The target is the ferrous iron transporter FeoA-like domain-containing protein.

Target sequence (residues named without a prefix): MKLFRRATDIQTDSAMTLAQASVGCSLRINSIKGAACDRLRSMGFCESMEVKKLSNGHNMLCTVCGTKLALNKKLAAQILVCPV

Starting antibody Fv (H: for heavy, L: for light, each chain numbered sequentially): VH: EVQLQESGPSLVKPSQTLSLTCSVTGDSISYGDWSWIRKFPGNKLEYMGYILGIGISKYHPSLKSRISITRDTSKNQYYLQLNSVTTEDTATYYCARGLLDYWGQGTSVTVSS VL: DIVLTQSPATLSVTPGDSVSLSCRASQSIKRSLHWYQQKSHESPRLLIKYRNELESGIPSRFSGSGSGTDFTLSINSVETEDFGMYFCQQSRDSPWTFGGGTKLEIK

The predicted pose of the binder on its target:
Amino acid sequence: MKLFRRATDIQTDSAMTLAQASVGCSLRINSIKGAACDRLRSMGFCESMEVKKLSNGHNMLCTVCGTKLALNKKLAAQILVCPV
Amino acid sequence: EVQLQESGPSLVKPSQTLSLTCSVTGDSISYGDWSWIRKFPGNKLEYMGYILGIGISKYHPSLKSRISITRDTSKNQYYLQLNSVTTEDTATYYCARGLLDYWGQGTSVTVSS
Amino acid sequence: DIVLTQSPATLSVTPGDSVSLSCRASQSIKRSLHWYQQKSHESPRLLIKYRNELESGIPSRFSGSGSGTDFTLSINSVETEDFGMYFCQQSRDSPWTFGGGTKLEIK
């Protein structure tokens, strides 16, 4: 039984974190690495979903599916992304 | 295997409220995005809106005044409520996950006197 | 709203033919374009995400190309199970929108 789709369907050698990404970039979530995976997934950060980074800082602002959310840098560092 | 299943009435009278349930198995609605889509006669598809696992909903602007999407994580179900329906709301209604990779089978709803 | 225009509305072919279905966006959606198949009495099925990424279990005769505003779904050597409706969908801007569909039918 297949429970959900994983980011391994799309592999890149140069994945970066949402914390590292440039402001204004539209990005796609590859995977979430770290202890906050369930929390981030409940906020809409799931594989293949688009996210747009709106600001930098300790508490960065981004959108997921049109919903504006604030993430601290530690949480954003757990979200692996690639450019759309 | 992730499965979604719509349930609810197949006939609703004009001015009434359409209420549908999506039952999900094989995945938890506490995570990700959970959507409602409808297909009108003539094969036109409309994305109606979604709910996040944390309970935040977003809606198509044309429906915002009369739509509500809610969920019950303990039942692993989420819901569509569409108020003040007209015959133009006659459609097949689908629930779907995330980037629309899993869809329910669809439920046909007719709005008629 | 981003309008997606699919053409042709109907495409009649013989099994074994190779075909291309067009989807044109009213503004750039970069590569945030997805393709679905819907057969009679079935739900839509995701074929291709993000322009050219084939979903697991989808035959390799399906492929996607394009970018920006012009996108193409190609089917090499159409099989009898391929007949049905094909829809494109964009996820670049809210609200997400679908194309009007192309019906692939047997000649």

Every structure and binding outcome here comes from prediction, and none has been measured.

## Trial 1: L:Arg31

What does phenylalanine in place of L:Arg31, in CDR-L1, do? Predicted binding is weaker, and the starting sequence remains the working design. The arginine rests against the target's Val84, near the like charge of Arg28. Phenylalanine removes that charge, but the model cannot place this variant reliably, so contacts cannot explain the loss.

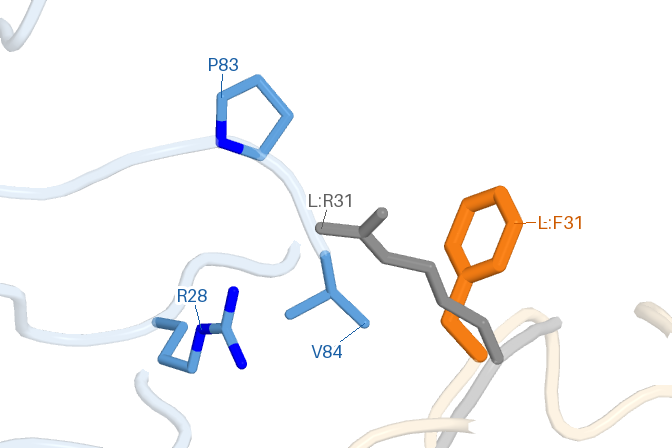
Phenylalanine in place of L:Arg31, overlaid on the earlier pose near Arg28, Pro83 and Val84, with the old side chain gray, the new one orange and the target's residues blue. Only one of the repeated predictions is pictured each time, with dashes for its possible hydrogen bonds; a bond that most other predictions lack is treated as absent in the text.

## Trial 2: H:Tyr50 and L:Arg31

How does the design fare with lysine in place of H:Tyr50, in CDR-H2, and serine in place of L:Arg31? It comes out behind in the prediction, and neither mutation is kept. The tyrosine lies against Cys65 and hydrogen-bonds to its backbone and to Thr67, while the arginine touches Val84. The new pose is uncertain, and neither mutation can be blamed alone.

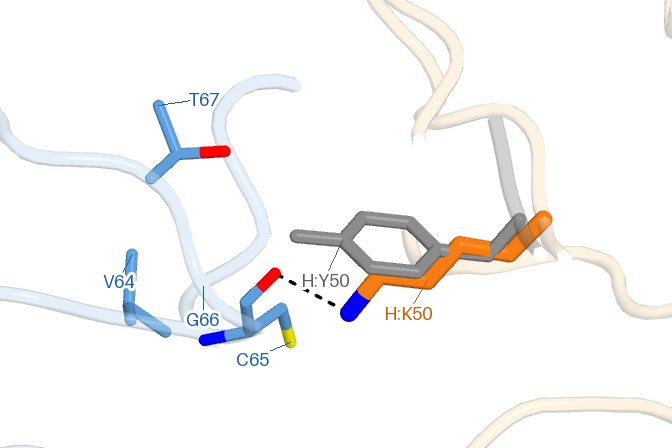
Lysine in place of H:Tyr50, beside the target's Val64 to Thr67.

## Trial 3: H:Tyr50

What about asparagine in place of H:Tyr50? Predicted binding is much stronger, and this becomes the working design. Asparagine keeps the hydrogen bond to the Cys65 backbone while giving up the ring's packing and the Thr67 bond. H:Leu52 now meets Cys65, L:Arg31 is no longer close to Arg28, and L:Tyr50 stops packing against Ser48. A compact polar side chain seems to suit this spot better than a bulky ring.

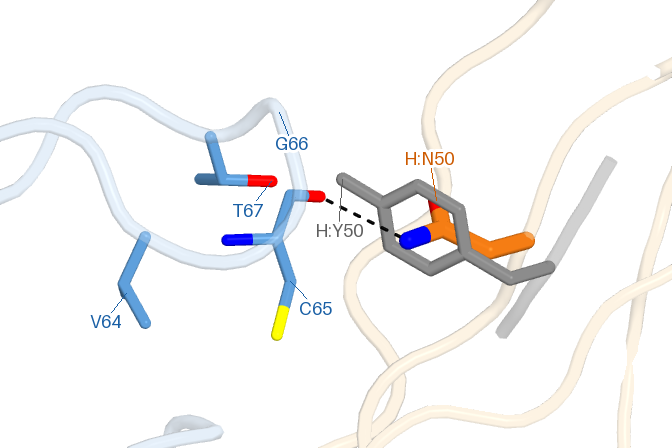
Asparagine in place of H:Tyr50, beside the target's Val64 to Thr67.

## Trial 4: H:Gly32 and H:Ile56

What follows from asparagine in place of H:Gly32, in CDR-H1, with proline in place of H:Ile56, in CDR-H2? By the model, the variant is far less likely to bind, so both are dropped. The glycine shares a backbone hydrogen bond with Arg41, and the isoleucine grazes Thr67 and Leu69. No dependable pose emerges, though either losing flexible glycine or adding rigid proline could distort a loop.

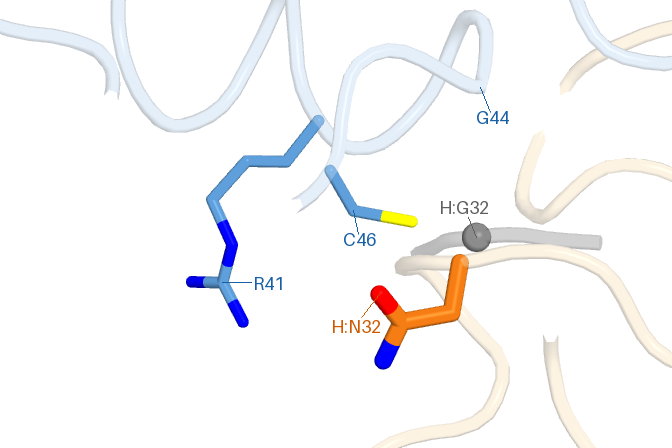
Asparagine in place of H:Gly32, near the target's Arg41, Gly44 and Cys46.

## Trial 5: L:Lys30

Does leucine in place of L:Lys30, in CDR-L1, matter? Predicted binding is about the same, and lysine stays. It has no consistent target contact, and leucine only brushes Ser26, while L:Arg31 again approaches Arg28. The position appears too peripheral to contribute much.

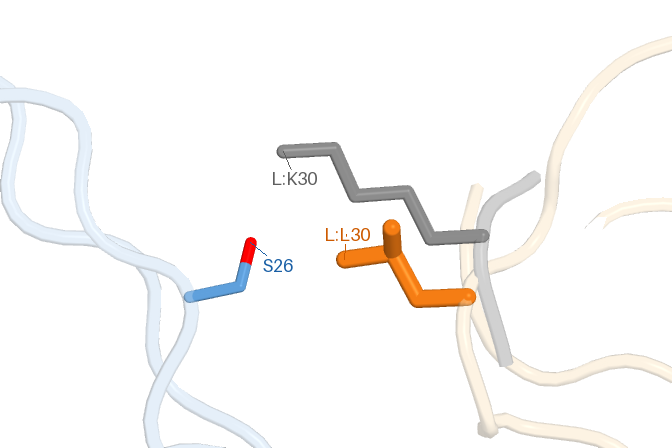
Leucine in place of L:Lys30, near the target's Ser26.

## Trial 6: H:Asp33 and H:Lys58

What happens with leucine in place of H:Asp33, in CDR-H1, and tyrosine in place of H:Lys58, in CDR-H2? The pair comes out ahead in the prediction and joins the working design. Aspartate touches Cys65, whereas leucine reaches Met49 too. Tyrosine lies against Gly66, as lysine does. Elsewhere, H:Leu52 shifts from Cys65 to Met43, H:Ile56 settles against Thr67, and L:Ser91 hydrogen-bonds to Glu50. The sulfur-containing patch of Met49 and Cys65 plausibly prefers a hydrophobic partner to a charge, but the credit cannot be divided between the mutations.

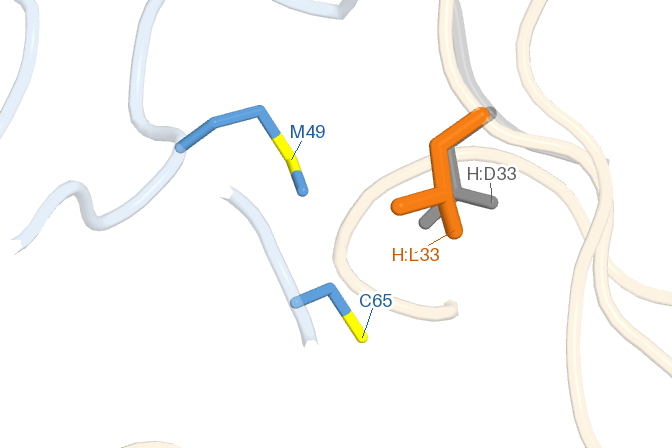
Leucine in place of H:Asp33, with the target's Met49 and Cys65.

## Trial 7: H:Ser57

How does threonine in place of H:Ser57, in CDR-H2, compare? Predicted binding is weaker, so serine remains. Both residues only skim Thr67, but with threonine H:Asn50 loses its bond to the Cys65 backbone. The added methyl group may act indirectly by nudging the loop.

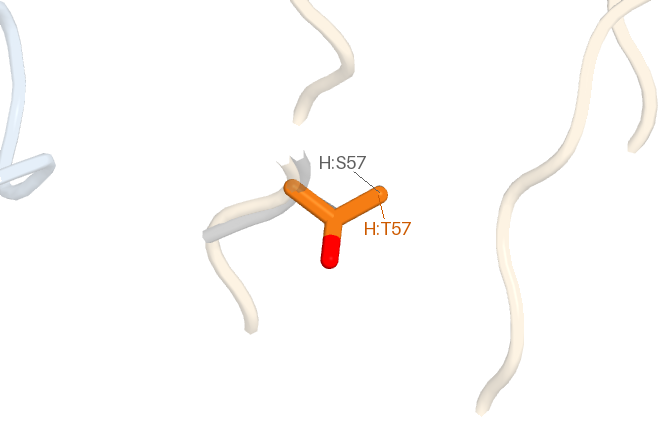
Threonine in place of H:Ser57, with no target residue near enough to show.

## Trial 8: L:Ser32

What comes of methionine in place of L:Ser32, in CDR-L1? It falls far behind in the prediction and is discarded. Serine's hydrogen bond to Glu50 gives way to packing against Ser26, Glu50 and Val84, and L:Lys49 no longer sits near the like charge of Arg28. Broader contact apparently cannot substitute for a small polar residue here.

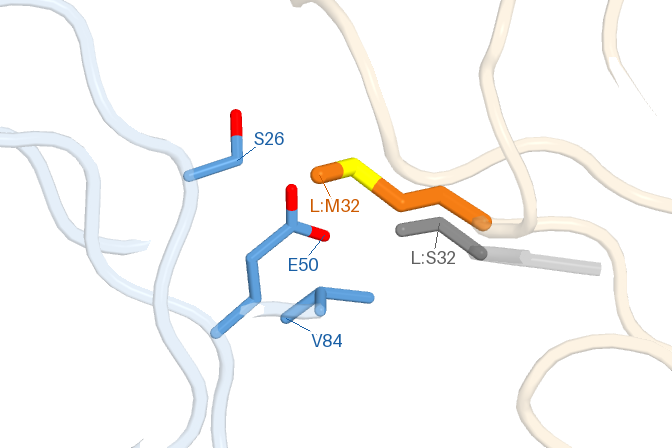
Methionine in place of L:Ser32, with the target's Ser26, Glu50 and Val84.

## Trial 9: L:Arg92

What does leucine in place of L:Arg92, in CDR-L3, do? The model makes this variant more likely to bind, and it becomes the working design. Arginine's hydrogen bond to Ser26 is lost, and leucine only grazes Ser26 and Glu50, but L:Tyr50 now leans on Glu50. The gain may come from that neighboring contact or from shedding a positive charge, since leucine's own contacts explain little.

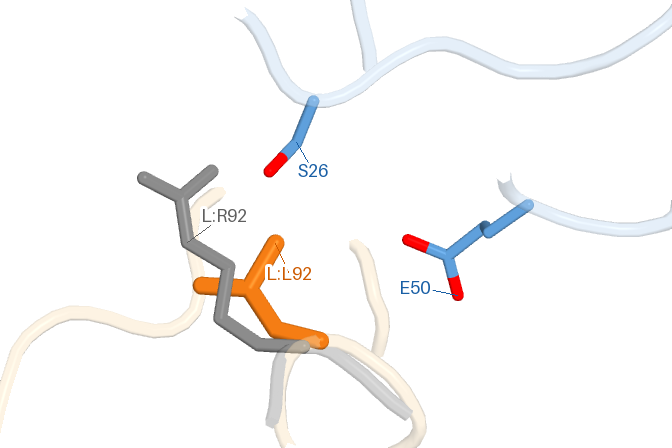
Leucine in place of L:Arg92, near the target's Ser26 and Glu50.

## Trial 10: H:Leu33 and H:Tyr58

What about phenylalanine in place of H:Leu33, together with lysine in place of H:Tyr58? Predicted binding is much weaker, and neither is adopted. Phenylalanine still meets Met49 and Cys65, and lysine still meets Gly66. However, H:Asn50 loses its Cys65 bond, H:Leu52 leaves Met43, and H:Ile56 leaves Thr67. The larger ring might displace its neighbors, though losing the tyrosine could also contribute.

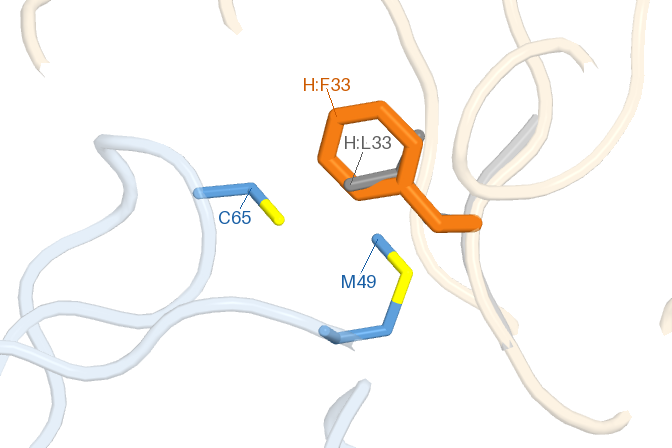
Phenylalanine in place of H:Leu33, with the target's Met49 and Cys65.

## Trial 11: H:Gly32 and L:Arg31

How do aspartate in place of H:Gly32 and glutamate in place of L:Arg31 fare? They come out far behind in the prediction, leaving the working design unchanged. Aspartate retains the backbone bond to Arg41 and adds contact with Cys46. L:Arg31 by now hydrogen-bonds to the Val84 backbone, whereas glutamate hardly reaches that residue, and L:Tyr50 comes off Glu50. Those losses or the added negative charge could be responsible.

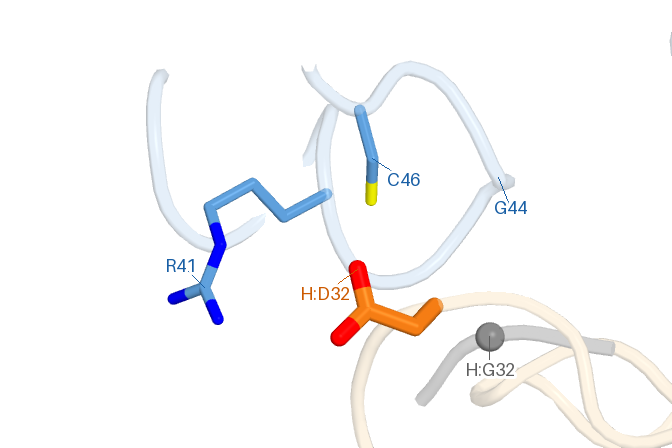
Aspartate in place of H:Gly32, near the target's Arg41, Gly44 and Cys46.

## Trial 12: H:Leu33

What does tyrosine in place of H:Leu33 change? The variant is less likely to bind, by the model, so leucine stays. Tyrosine keeps the Met49 and Cys65 contacts, adds Gly44 and Val64, and hydrogen-bonds to the backbones of Val64 and Cys65. L:Tyr50 gains packing against Ser48, but H:Leu52 loses Met43, as it does in the phenylalanine variant. An aromatic ring may be too bulky here despite its extra contacts.

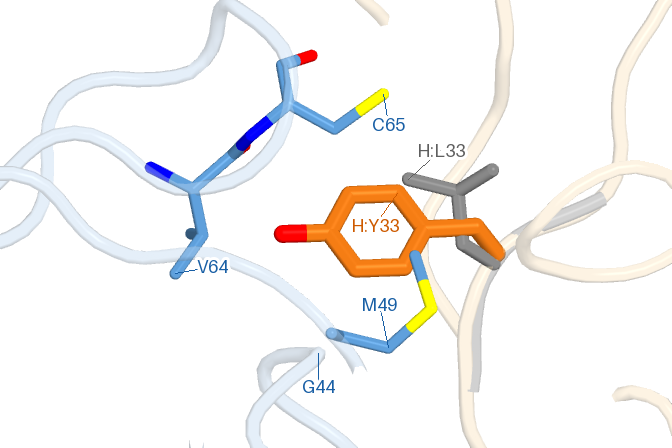
Tyrosine in place of H:Leu33, among the target's Gly44, Met49, Val64 and Cys65.

## Trial 13: L:Ser32

How does asparagine in place of L:Ser32 compare? Predicted binding is far weaker, and serine is retained. The Glu50 hydrogen bond survives, yet H:Leu52 parts from Met43 and H:Ile56 from Thr67, while H:Tyr47 meets Cys65 and L:Lys49 moves clear of Arg28. Taken with methionine, this suggests that size matters here, with larger residues shifting how the antibody sits.

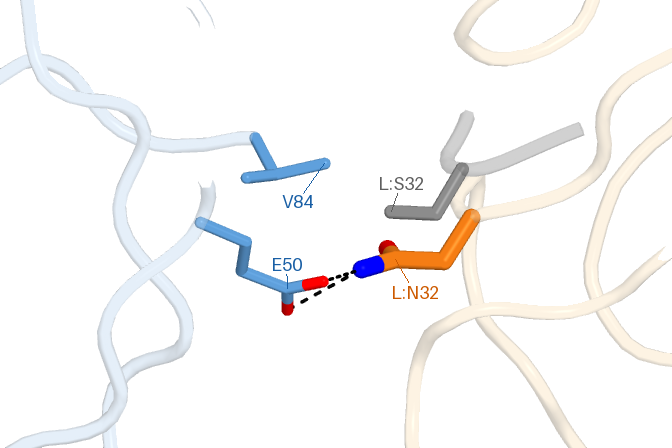
Asparagine in place of L:Ser32, near the target's Glu50 and Val84.

## Trial 14: L:Leu92

What happens with isoleucine in place of L:Leu92? The two come out about level in the prediction, and the working design keeps leucine. Isoleucine sits against Ser26, where leucine only brushes Ser26 and Glu50. Either hydrophobic shape seems acceptable.

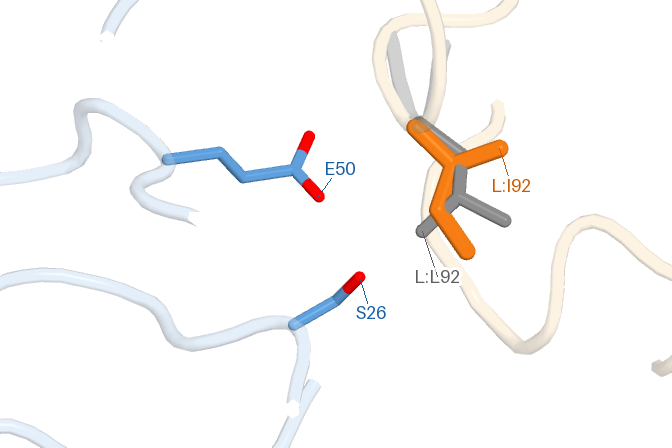
Isoleucine in place of L:Leu92, near the target's Ser26 and Glu50.

## Trial 15: H:Tyr31 and H:Leu52

What follows from aspartate in place of H:Tyr31, in CDR-H1, and valine in place of H:Leu52, in CDR-H2? Predicted binding weakens, and both are set aside. Tyrosine spans Asp38, Arg41 and Ser42 on a target helix, while aspartate contacts just Arg41, forming a salt bridge. Valine keeps Met43 but trades Thr67 for Gly44. The salt bridge may not repay the lost packing, although neither mutation is tested alone.

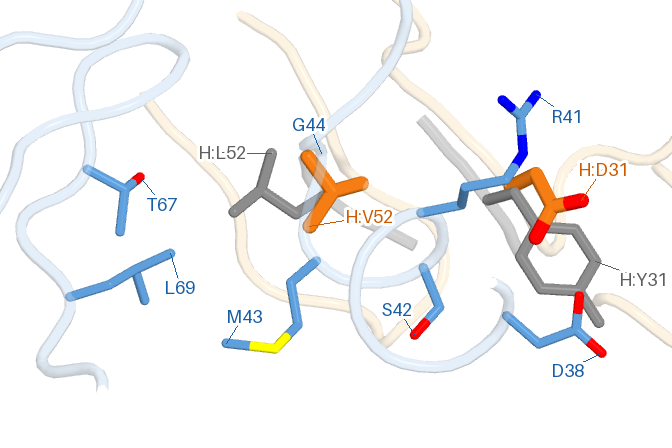
Valine in place of H:Leu52 and aspartate in place of H:Tyr31, with target residues including Asp38, Arg41, Met43 and Thr67.

## Trial 16: H:Asn50

What about valine in place of H:Asn50? By the model, binding is much less likely, so asparagine stays. Valine's side chain cannot hydrogen-bond to the Cys65 backbone and scarcely reaches that residue, though H:Leu33 gains contact with Gly44. Compactness alone seems insufficient without the polar group.

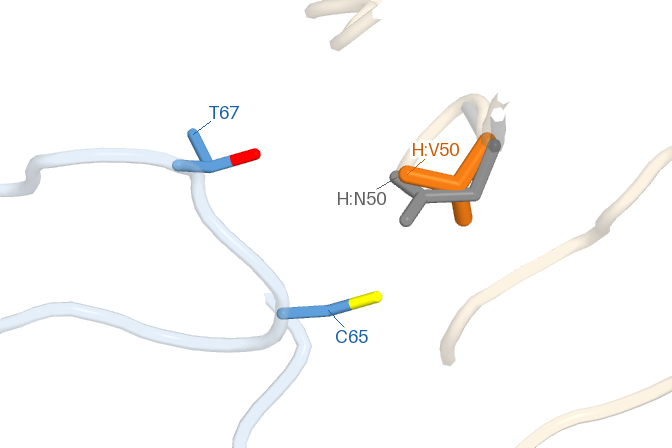
Valine in place of H:Asn50, near the target's Cys65 and Thr67.

## Trial 17: L:Ser91

What does asparagine in place of L:Ser91, in CDR-L3, do? It comes out behind in the prediction and is not kept. Serine's hydrogen bond to Glu50 fades to a glancing contact, and L:Tyr50 also loses its packing there. The short hydroxyl probably fits this carboxylate better than the longer amide does.

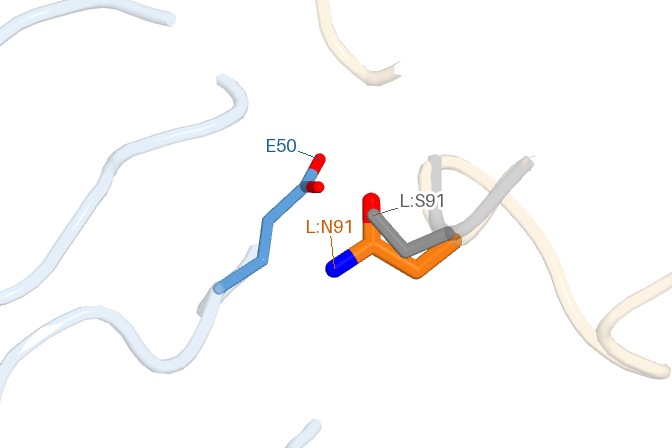
Asparagine in place of L:Ser91, near the target's Glu50.

## What the predictions favor

The best design overall carries H:Leu33, H:Asn50, H:Tyr58 and L:Leu92. Its predicted binding is much stronger than the starting design's, and its interface is modelled with confidence.

Final sequence: VH: EVQLQESGPSLVKPSQTLSLTCSVTGDSISYGLWSWIRKFPGNKLEYMGNILGIGISYYHPSLKSRISITRDTSKNQYYLQLNSVTTEDTATYYCARGLLDYWGQGTSVTVSS VL: DIVLTQSPATLSVTPGDSVSLSCRASQSIKRSLHWYQQKSHESPRLLIKYRNELESGIPSRFSGSGSGTDFTLSINSVETEDFGMYFCQQSLDSPWTFGGGTKLEIK

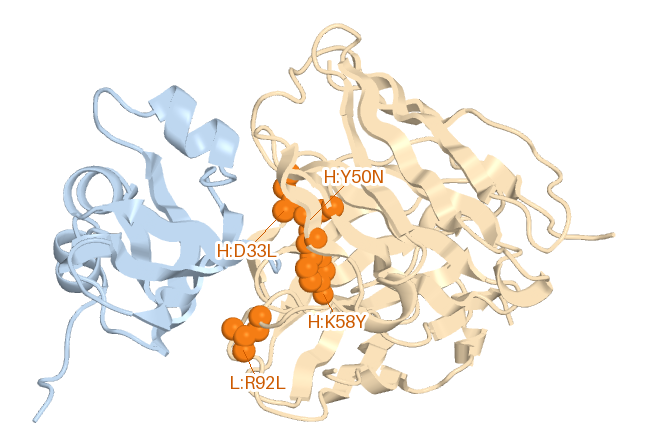
The final complex, with the target pale blue, the binder pale orange and the side chains that differ from the start as orange spheres.

Around the target's Cys65, the predictions favor a compact hydrogen-bonding residue, H:Asn50, and a medium-sized hydrophobic one, H:Leu33, which shares Met49 and Cys65 with L:Trp96. H:Tyr58 covers Gly66, though its benefit is seen only together with H:Leu33. At Glu50 they favor the small hydroxyl side chains of L:Ser32 and L:Ser91, with leucine or isoleucine nearby at L:92.

The favored design also holds the target helix through H:Tyr31, H:Leu52, H:Ile54 and the backbones of H:Gly32 and H:Gly53. It meets Arg28 with the L:Tyr50 ring and an L:Glu53 salt bridge, and the Val84 backbone with L:Arg31.

The predictions disfavor aromatic rings at H:33, tyrosine or valine at H:50, larger replacements for the serines at L:32, L:91 and H:57, and every tested variant that replaces L:Arg31 or H:Gly32. They tend to reward side chains that fit without disturbing their neighbors over those that simply touch more of the target.